# Nanobody mutations against an archaeal universal stress protein

This site on an archaeal universal stress protein mixes exposed aliphatic side chains with arginine, lysine and glutamate, across strands and neighbouring helices. A binder must cover the nonpolar surface while accommodating charged groups that are costly to remove from water.

Target sequence: MKILLGVGGSDHSRRALEETADRVRETGDELTVAIFRSEAVEAPLTDIEADVDEVLETHDVTAEVTRVSGHPGGELVTLADQEGYDRLVIGGGTRSPLGKIQLGSVAEFVVLNAETPVTLIR

Starting nanobody (VHH) sequence: EVQLVESGGGLVQPGGSLRLSCTASGMIFIWFQMGWYRQAPGNQRELAATILGSGIAYYADSVKGRFTISRDKNTVYLQMNSLKPEDTAVYYCHLLAEDEQGRLDFYWGQGTQVTVSS

Backbone model:
């Protein structure tokens, strides 16, 4: 499979990256990591990219790493749909006290607009 | 593979009623949430109603009091009463499935047309 993973530097993004790296190592799928900046995360893109590189090295995974700018949800959807990815993966999603899954703006945009199948990792 | 089969759409006069249904089939799910989104021409897809496994339902403001969502196992229903021309849209069943690791997968039906017109 050809997998696109969006990473924005949150705790959910770190977990999504580690879980996806483990899966790709096991399956041999092709992985691209797209790094974006969100308003909720103050870390510069260079720090996020360094964290991505560290996780990939620790998990013994080779992946293309790229940066996206502008509207992160829109750029991720465009990249996934236009470059022929089989799955778009992103971290996120919280469960409200009553059990409803709540999505951040990037995750919601991706789920509603992508033609590529979407997986959220919480 | 998961499949969502929708039915119940059609043409109806203002003030009329329709009942949509959607049945999920495929893999066994640990946990899932089902509902309906709708998309009018020229607009973005928006939530109409969703129902949790617990039976708690959530509605968009534009449909509260007129629409009722209910669920029987893996089939979700949307009873739409007092329909207005503004309710004209393609209605999409959605399924959110969660596994033991908290991974969420989203599934969409092909859509069913609802047209409210004189």
């Amino acid at each position: 499979m050809k997998i696109l993973l969006g990473v924005g530097g949150s705790d959910h993004s770190r977990r999504a990256l580690e879980e996806t790296a483990d899966r790709v190592r096991e399956t041999g799928d092709e992985l691209t990591v797209a790094i974006f900046r969100s308003e909720a995360v103050e870390a510069p893109l260079t720090d996020i990219e360094a964290d991505v590189d560290e996780v990939l090295e620790t998990h013994d995974v080779t992946a293309e790493v790229t940066r996206v700018s502008g509207h992160p949800g829109g750029e991720l959807v465009t990249l996934a749909d236009q470059e022929g990815y089989d799955r778009l993966v992103i971290g996120g999603g919280t469960r409200s006290p009553l059990g409803k899954i709540q999505l951040g703006s990037v995750a919601e945009f991706v789920v509603l607009n992508a033609e590529t199948p979407v997986t959220l990792i919480r | 593979e998961v499949q969502l089969v929708e039915s119940g759409g059609g043409l109806v006069q203002p003030g009329g009623s329709l009942r949509l249904s959607c049945t999920a089939s495929g893999m066994i799910f640990i946990w899932f949430q089902m509902g309906w989104y709708r998309q009018a021409p020229g607009n973005q897809r928006e939530l109409a109603a969703t129902i949790l496994g617990s039976g708690i339902a959530y509605y968009a403001d534009s449909v509260k009091g007129r629409f009722t969502i209910s669920r029987d196992k893996n089939t979700v229903y949307l009873q739409m009463n007092s329909l207005k021309p503004e309710d004209t849209a393609v209605y999409y069943c959605h399924l959110l499935a969660e596994d033991e690791q908290g991974r969420l997968d989203f599934y969409w039906g092909q859509g069913t047309q609802v047209t409210v017109s004189s």

Residues are numbered sequentially along each chain, without an antibody scheme, and belong to the binder unless marked as the target's. All structures and binding effects here are computed predictions, and none is an experimental measurement.

At the start, CDR3 runs along the target strand containing T119 and L120. CDR2 meets target L98, G99 and K100, while framework Y37 and W108 rest on target L112.

## Y58D/D105N/F106I

Y58D/D105N/F106I is predicted to stabilize the complex relative to the start. In CDR2, D58 turns packing against target K100 into a salt bridge. In CDR3, N105 gives up a salt bridge to target R87 but still hydrogen-bonds to target T119. I106 leaves target L103, stays on target V111 and L120, and adds packing and a backbone hydrogen bond with target V118. F32 of CDR1 also settles onto target R95 and I101. The new charge pair and backbone bond plausibly outweigh the losses, and all three mutations carry forward.

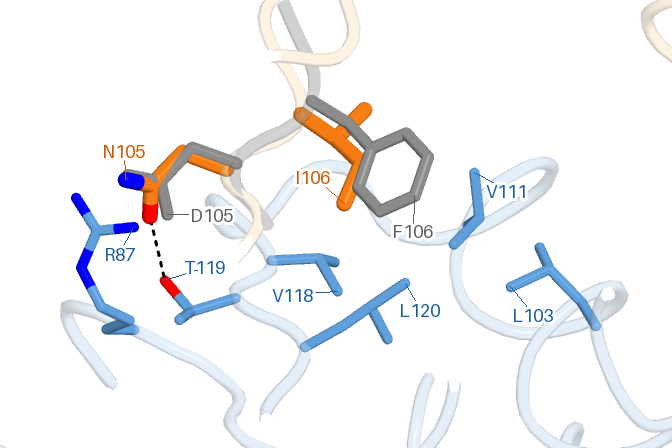
F106I and D105N beside target R87, V118 and T119, with old side chains gray, new ones orange and target residues blue. Each close-up shows one of several predicted models, with close polar atoms joined by dashes; some don't hold up in repeat predictions, and the text doesn't count them.

## F32L/L52M/L104Y

F32L/L52M/L104Y is predicted to be tolerated, ranking about level with the best design so far. Y104 preserves leucine's packing on target I101, L120 and R122 and its backbone bond to target L120, while reaching target G93 and hydrogen-bonding to target R122. M52 adds target G99 to its contact with target K100, but L32 only grazes the residues F32 covers. Gains and losses may cancel, and the mutant is not kept.

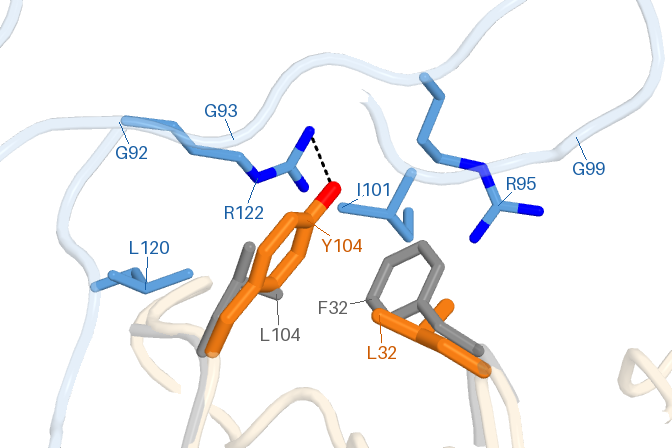
L104Y and F32L with target R95, I101, L120 and R122.

## I56V/E98Q/L104F

I56V/E98Q/L104F ranks far lower than the best design so far. It cannot be placed reliably, so only the old contacts offer clues. Q98 removes the charge that pairs with target R122, F104 alters a well-packed leucine, and V56 shortens a residue that only skims target L98.

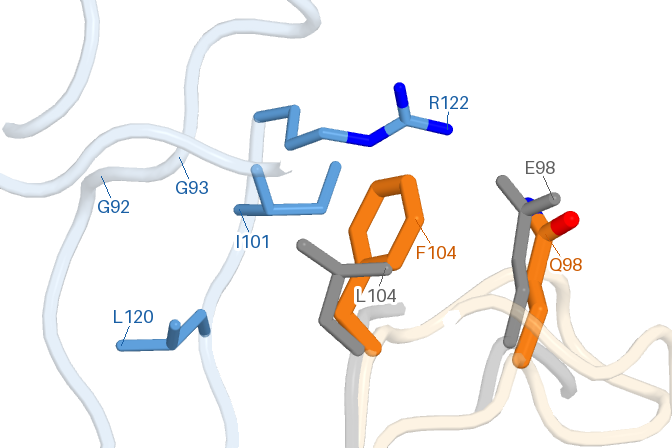
L104F and E98Q laid onto the earlier design's pose, near target I101, L120 and R122.

## Q33V/L52W/R103D

Q33V/L52W/R103D is predicted to be severely damaging, with no dependable binding geometry. Beforehand, Q33 is peripheral, L52 lies against target K100, and R103 covers target T119 and I121 while hydrogen-bonding to the backbone of target E19. Aspartate could lose that packing and repel the glutamate, and tryptophan could crowd CDR2.

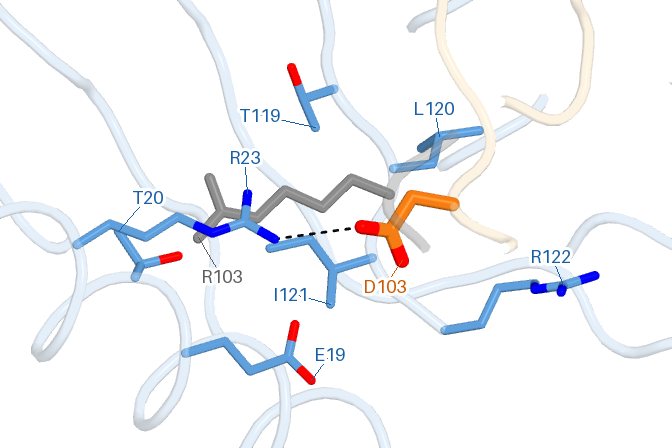
R103D with target E19, R23, T119 and I121.

## Q33E/Q101Y/R103Y

Q33E/Q101Y/R103Y is predicted to be advantageous and becomes the best design so far. Y103 retains arginine's packing on target T119 and I121, lies against and hydrogen-bonds to target E19, and removes a positive charge beside target R23. A neutral aromatic seems well suited between these opposite charges, though its effect is not isolated. E33 remains marginal near target K100, and Y101 brushes target R23 where glutamine has no lasting contact.

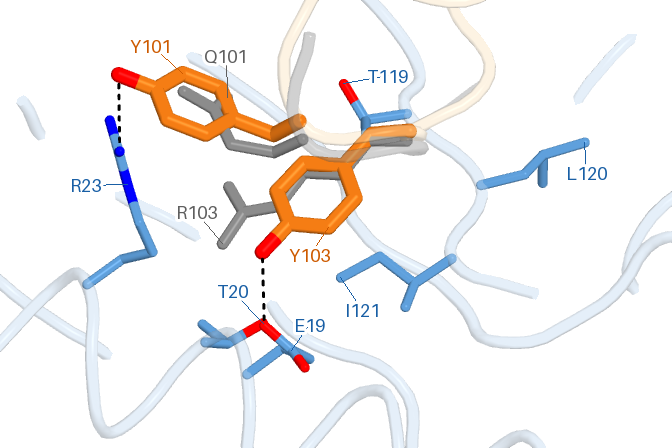
R103Y and Q101Y beside target E19, R23, T119 and I121.

## G102H/Y103D/L104G

G102H/Y103D/L104G is predicted to destabilize the complex greatly, and its placement is uncertain. The side chains covering target I101 and T119 through R122 are shortened or removed, which probably strips away central packing. Histidine also adds bulk where glycine just reaches target R122.

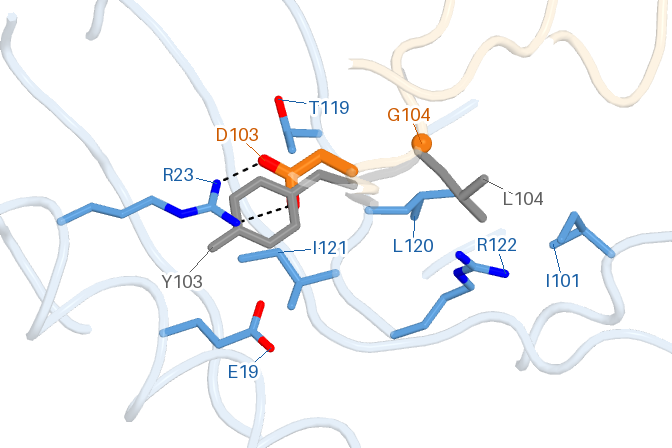
Y103D and L104G with target E19, I101, L120 and I121.

## L52N/Y101R/N105D

With L52N/Y101R/N105D, the nanobody ranks lower than the best design so far. D105 restores the salt bridge to target R87, and R101 forms one with target E26, but also brings positive charge near target R23. N52 trades packing on target K100 for a hydrogen bond to the backbone of target L98. The added salt bridges apparently do not cover these costs.

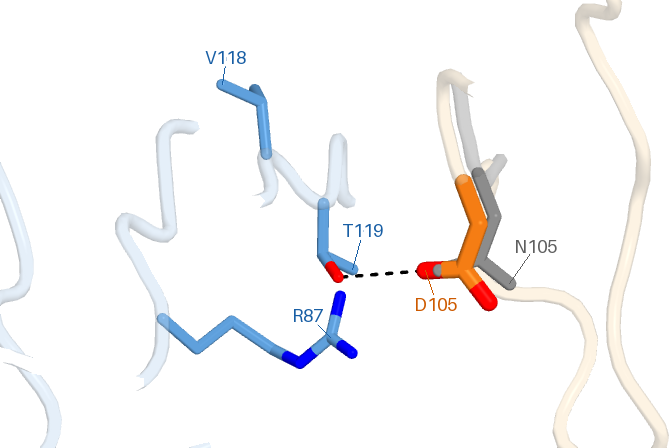
N105D beside target R87, V118 and T119.

## L52N/Y101R/N105H

L52N/Y101R/N105H is predicted to be damaging. H105 keeps the hydrogen bond to target T119 and adds packing there. However, N52 and R101 have no persistent partners, and F32 comes off target R95 and I101. Lost packing may matter more than a new bond from the G102 backbone to target R122.

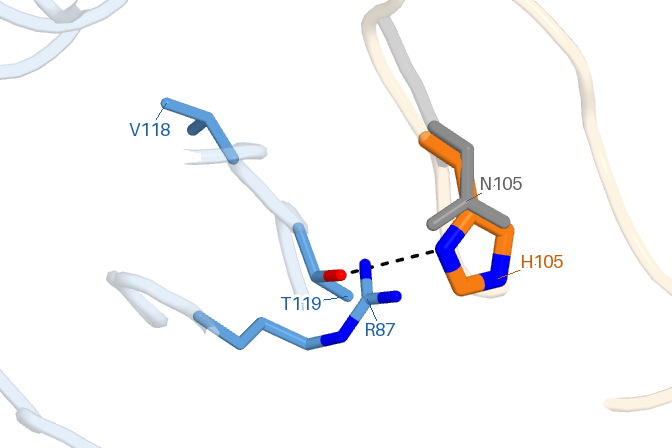
N105H with target R87, V118 and T119.

## I56V/L104S/N105S

I56V/L104S/N105S ranks much lower and yields no trustworthy pose. Small, polar S104 is unlikely to replace leucine against target I101 and L120. Changes to the N105 hydrogen bond with target T119 and the faint I56 contact with target L98 may contribute.

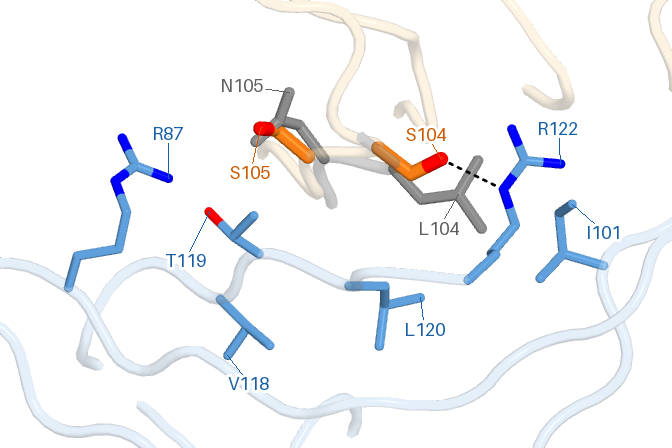
L104S and N105S near target I101, T119 and L120.

## E33D/D58N/Y101R

For E33D/D58N/Y101R, the prediction is a strongly destabilized complex. D33 gains a salt bridge to target R95, but N58 loses the one to target K100, and R101 presses against the like charge of target R23. F32 and L52 also lose their packing, suggesting that the disturbance spreads beyond the mutated residues.

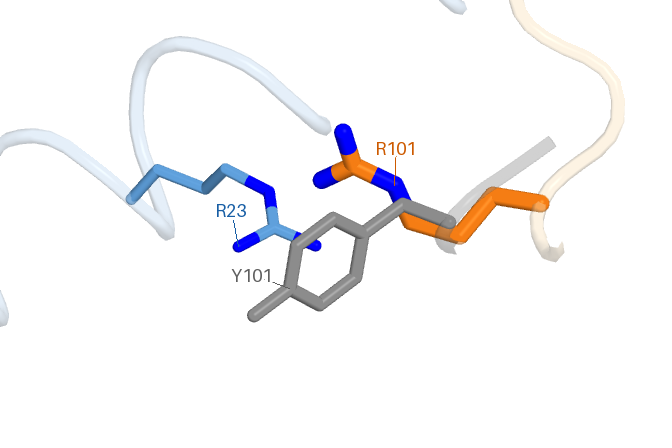
Y101R next to target R23.

## L52K/D58S/G102A

L52K/D58S/G102A ranks below the best design so far. Target K100 loses both the leucine packing and the aspartate salt bridge, as K52 merely grazes target L98 and G99 and S58 finds no steady partner. New hydrogen bonds from the A102 backbone to target R122 and from Y103 to target R23 appear insufficient to compensate.

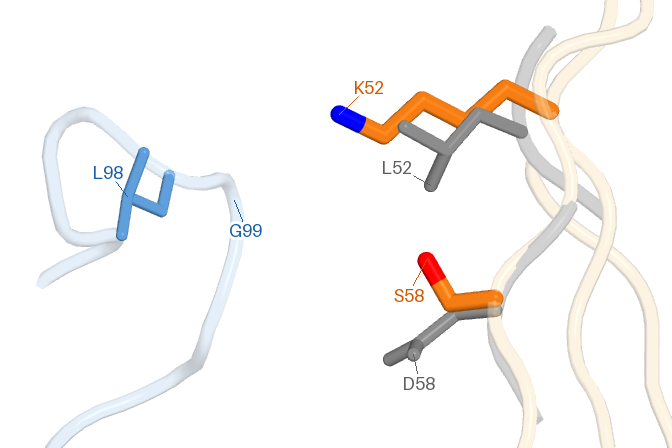
L52K and D58S near target L98 and G99, with the old binder laid onto the new pose.

## Y101E/Y103K/L104Y

Y101E/Y103K/L104Y is predicted to be highly damaging. E101 gains a salt bridge to target R23, and Y104 again adds a hydrogen bond to target R122. K103 still covers target T119 and I121, but loses target E19 and puts positive charge near target R23. Since L104Y also occurs in a tolerated mutant, lysine is the likelier cause.

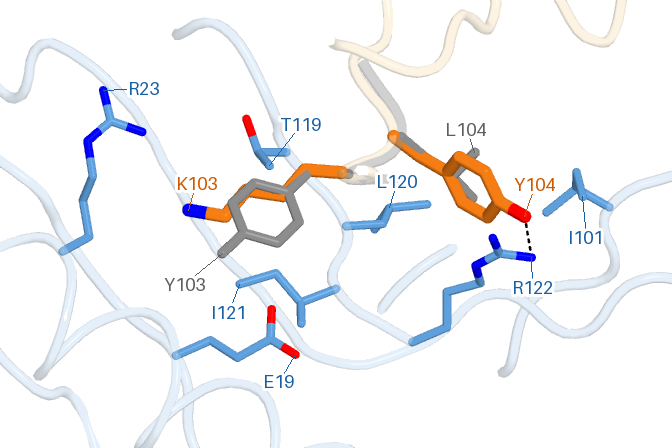
L104Y and Y103K with target E19, R23, L120 and R122.

## F32D/G102S/L104E

F32D/G102S/L104E ranks far lower, with its binding mode unresolved. F32 and L104 both lie on target I101 beforehand, and carboxylates would probably be costly to bury there despite the nearby arginines. The effect of serine in place of glycine near target R122 is unclear.

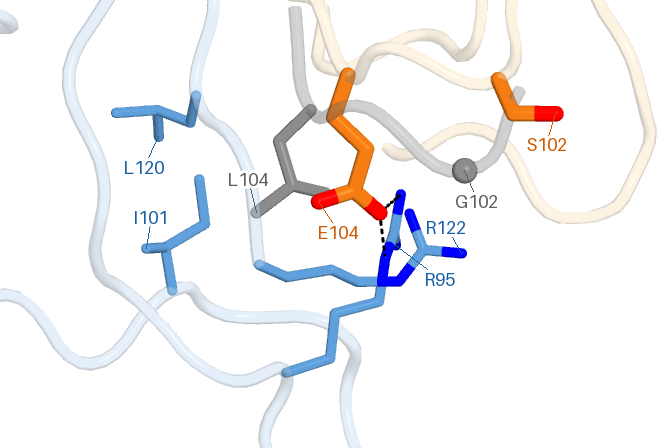
L104E and G102S beside target I101, L120 and R122.

## F29Y/F32L/I106Y

F29Y/F32L/I106Y ranks higher and is carried forward as the best design so far. Y106 keeps the packing on target V111 and L120 and the backbone bond to target V118, though it no longer packs on that valine. Position 29 stays off the interface, L32 touches target R95 and I101 only lightly, and E98 loses its salt bridge to target R122. These contacts do not explain the gain.

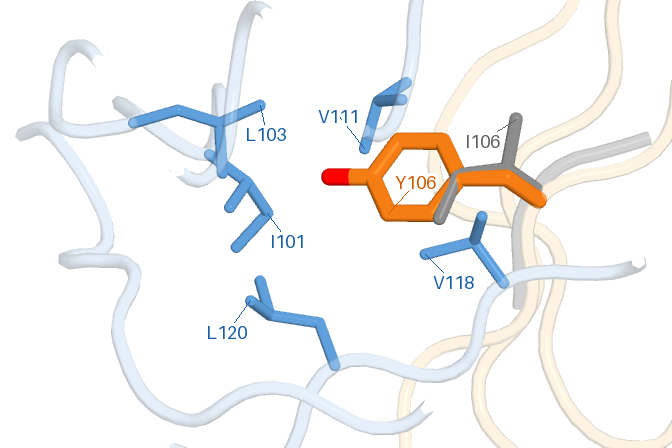
I106Y among target V111, V118 and L120.

## Y101R/N105H/Y106F

Y101R/N105H/Y106F is predicted to destabilize the complex. F106 adds packing on target L103 and V118, H105 adds it on target T119, and E98 pairs again with target R122. Against this, R101 replaces tyrosine's packing on target R23 with a nearby like charge. That repulsion may dominate, although the other mutations cannot be cleared.

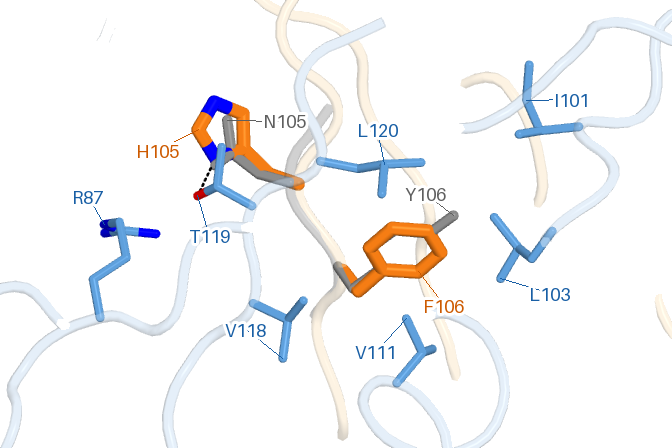
Y106F and N105H with target L103, V111, V118 and T119.

## D58N/Y103S/Y106R

D58N/Y103S/Y106R ranks far below the best design so far, and no reliable complex emerges. Plausible costs include neutralizing the partner of target K100, removing the ring that spans target E19, R23, T119 and I121, and placing a charge against target V111 and L120.

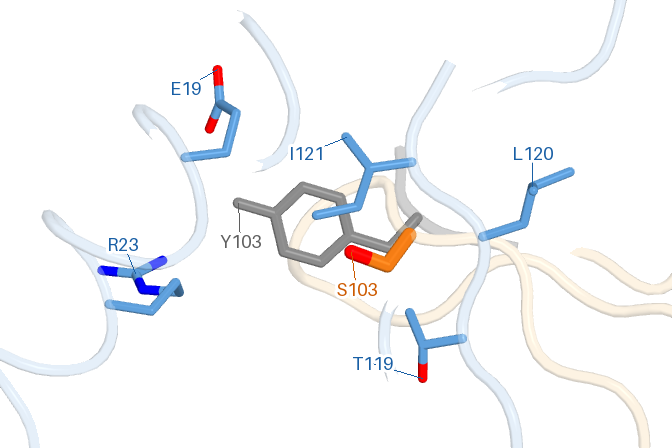
Y103S laid onto the earlier design's pose, near target E19, R23 and I121.

## L32D/Y103R/N105S

L32D/Y103R/N105S is predicted to be very damaging. D32 converts a glancing contact with target R95 into a salt bridge, and S105 maintains the hydrogen bond to target T119. R103, like lysine before it, loses tyrosine's contacts with target E19 and sits near target R23, again suggesting that a cation fits poorly here.

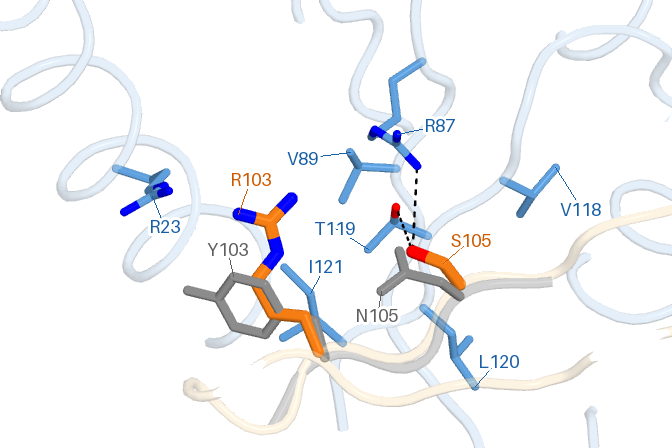
Y103R and N105S beside target R23, T119 and I121.

## L52T/L96I/L104Y

L52T/L96I/L104Y is predicted to destabilize the complex sharply. Y104 retains leucine's contacts and hydrogen-bonds to target R122, and Y107 reaches target P117. Yet T52 loses target K100, and I96 in CDR3 loses target I101. These beta-branched side chains may lack the reach or shape of the leucines they replace.

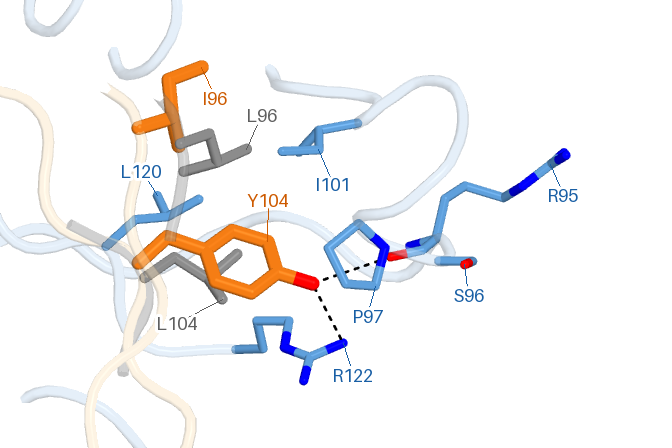
L104Y and L96I with target I101, L120 and R122.

## The resulting design

The best design overall is the F29Y/F32L/I106Y mutant, which differs from the start by F29Y/F32L/Q33E/Y58D/Q101Y/R103Y/D105N/F106Y. It ranks far higher than the starting nanobody, and its interface is predicted with confidence.

Final sequence: EVQLVESGGGLVQPGGSLRLSCTASGMIYIWLEMGWYRQAPGNQRELAATILGSGIADYADSVKGRFTISRDKNTVYLQMNSLKPEDTAVYYCHLLAEDEYGYLNYYWGQGTQVTVSS

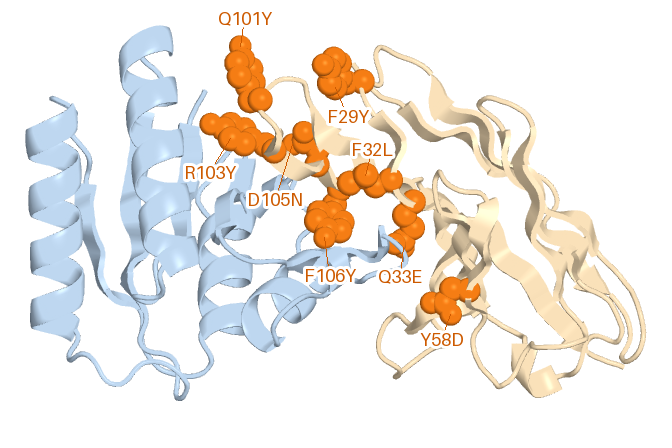
The whole final complex, with the target pale blue, the binder pale orange and side chains that differ from the start as orange spheres.

## What this target wants from a binder

The predictions favor a CDR3 whose backbone pairs with target L120 and V118 through positions 104 and 106. Both call for substantial hydrophobic side chains: leucine at 104, where tyrosine is tolerated in one combination, and an aromatic or isoleucine at 106, with tyrosine in the best design. Tyrosine is favored at 103, between target E19 and R23, and at 101, against target R23. Neutral N105 suffices to hydrogen-bond to target T119.

Around this core, the favored designs keep L96 on target I101, framework Y37 and W108 on target L112, and both L52 and acidic D58 on target K100.

The predictions argue against arginine at 101, charged or small residues at 103, small or acidic residues at 104, and giving up the contacts with target K100. Extra salt bridges repeatedly fail to rescue mutants that lose packing elsewhere. Because the mutations come in groups, each of these single-position preferences remains an inference.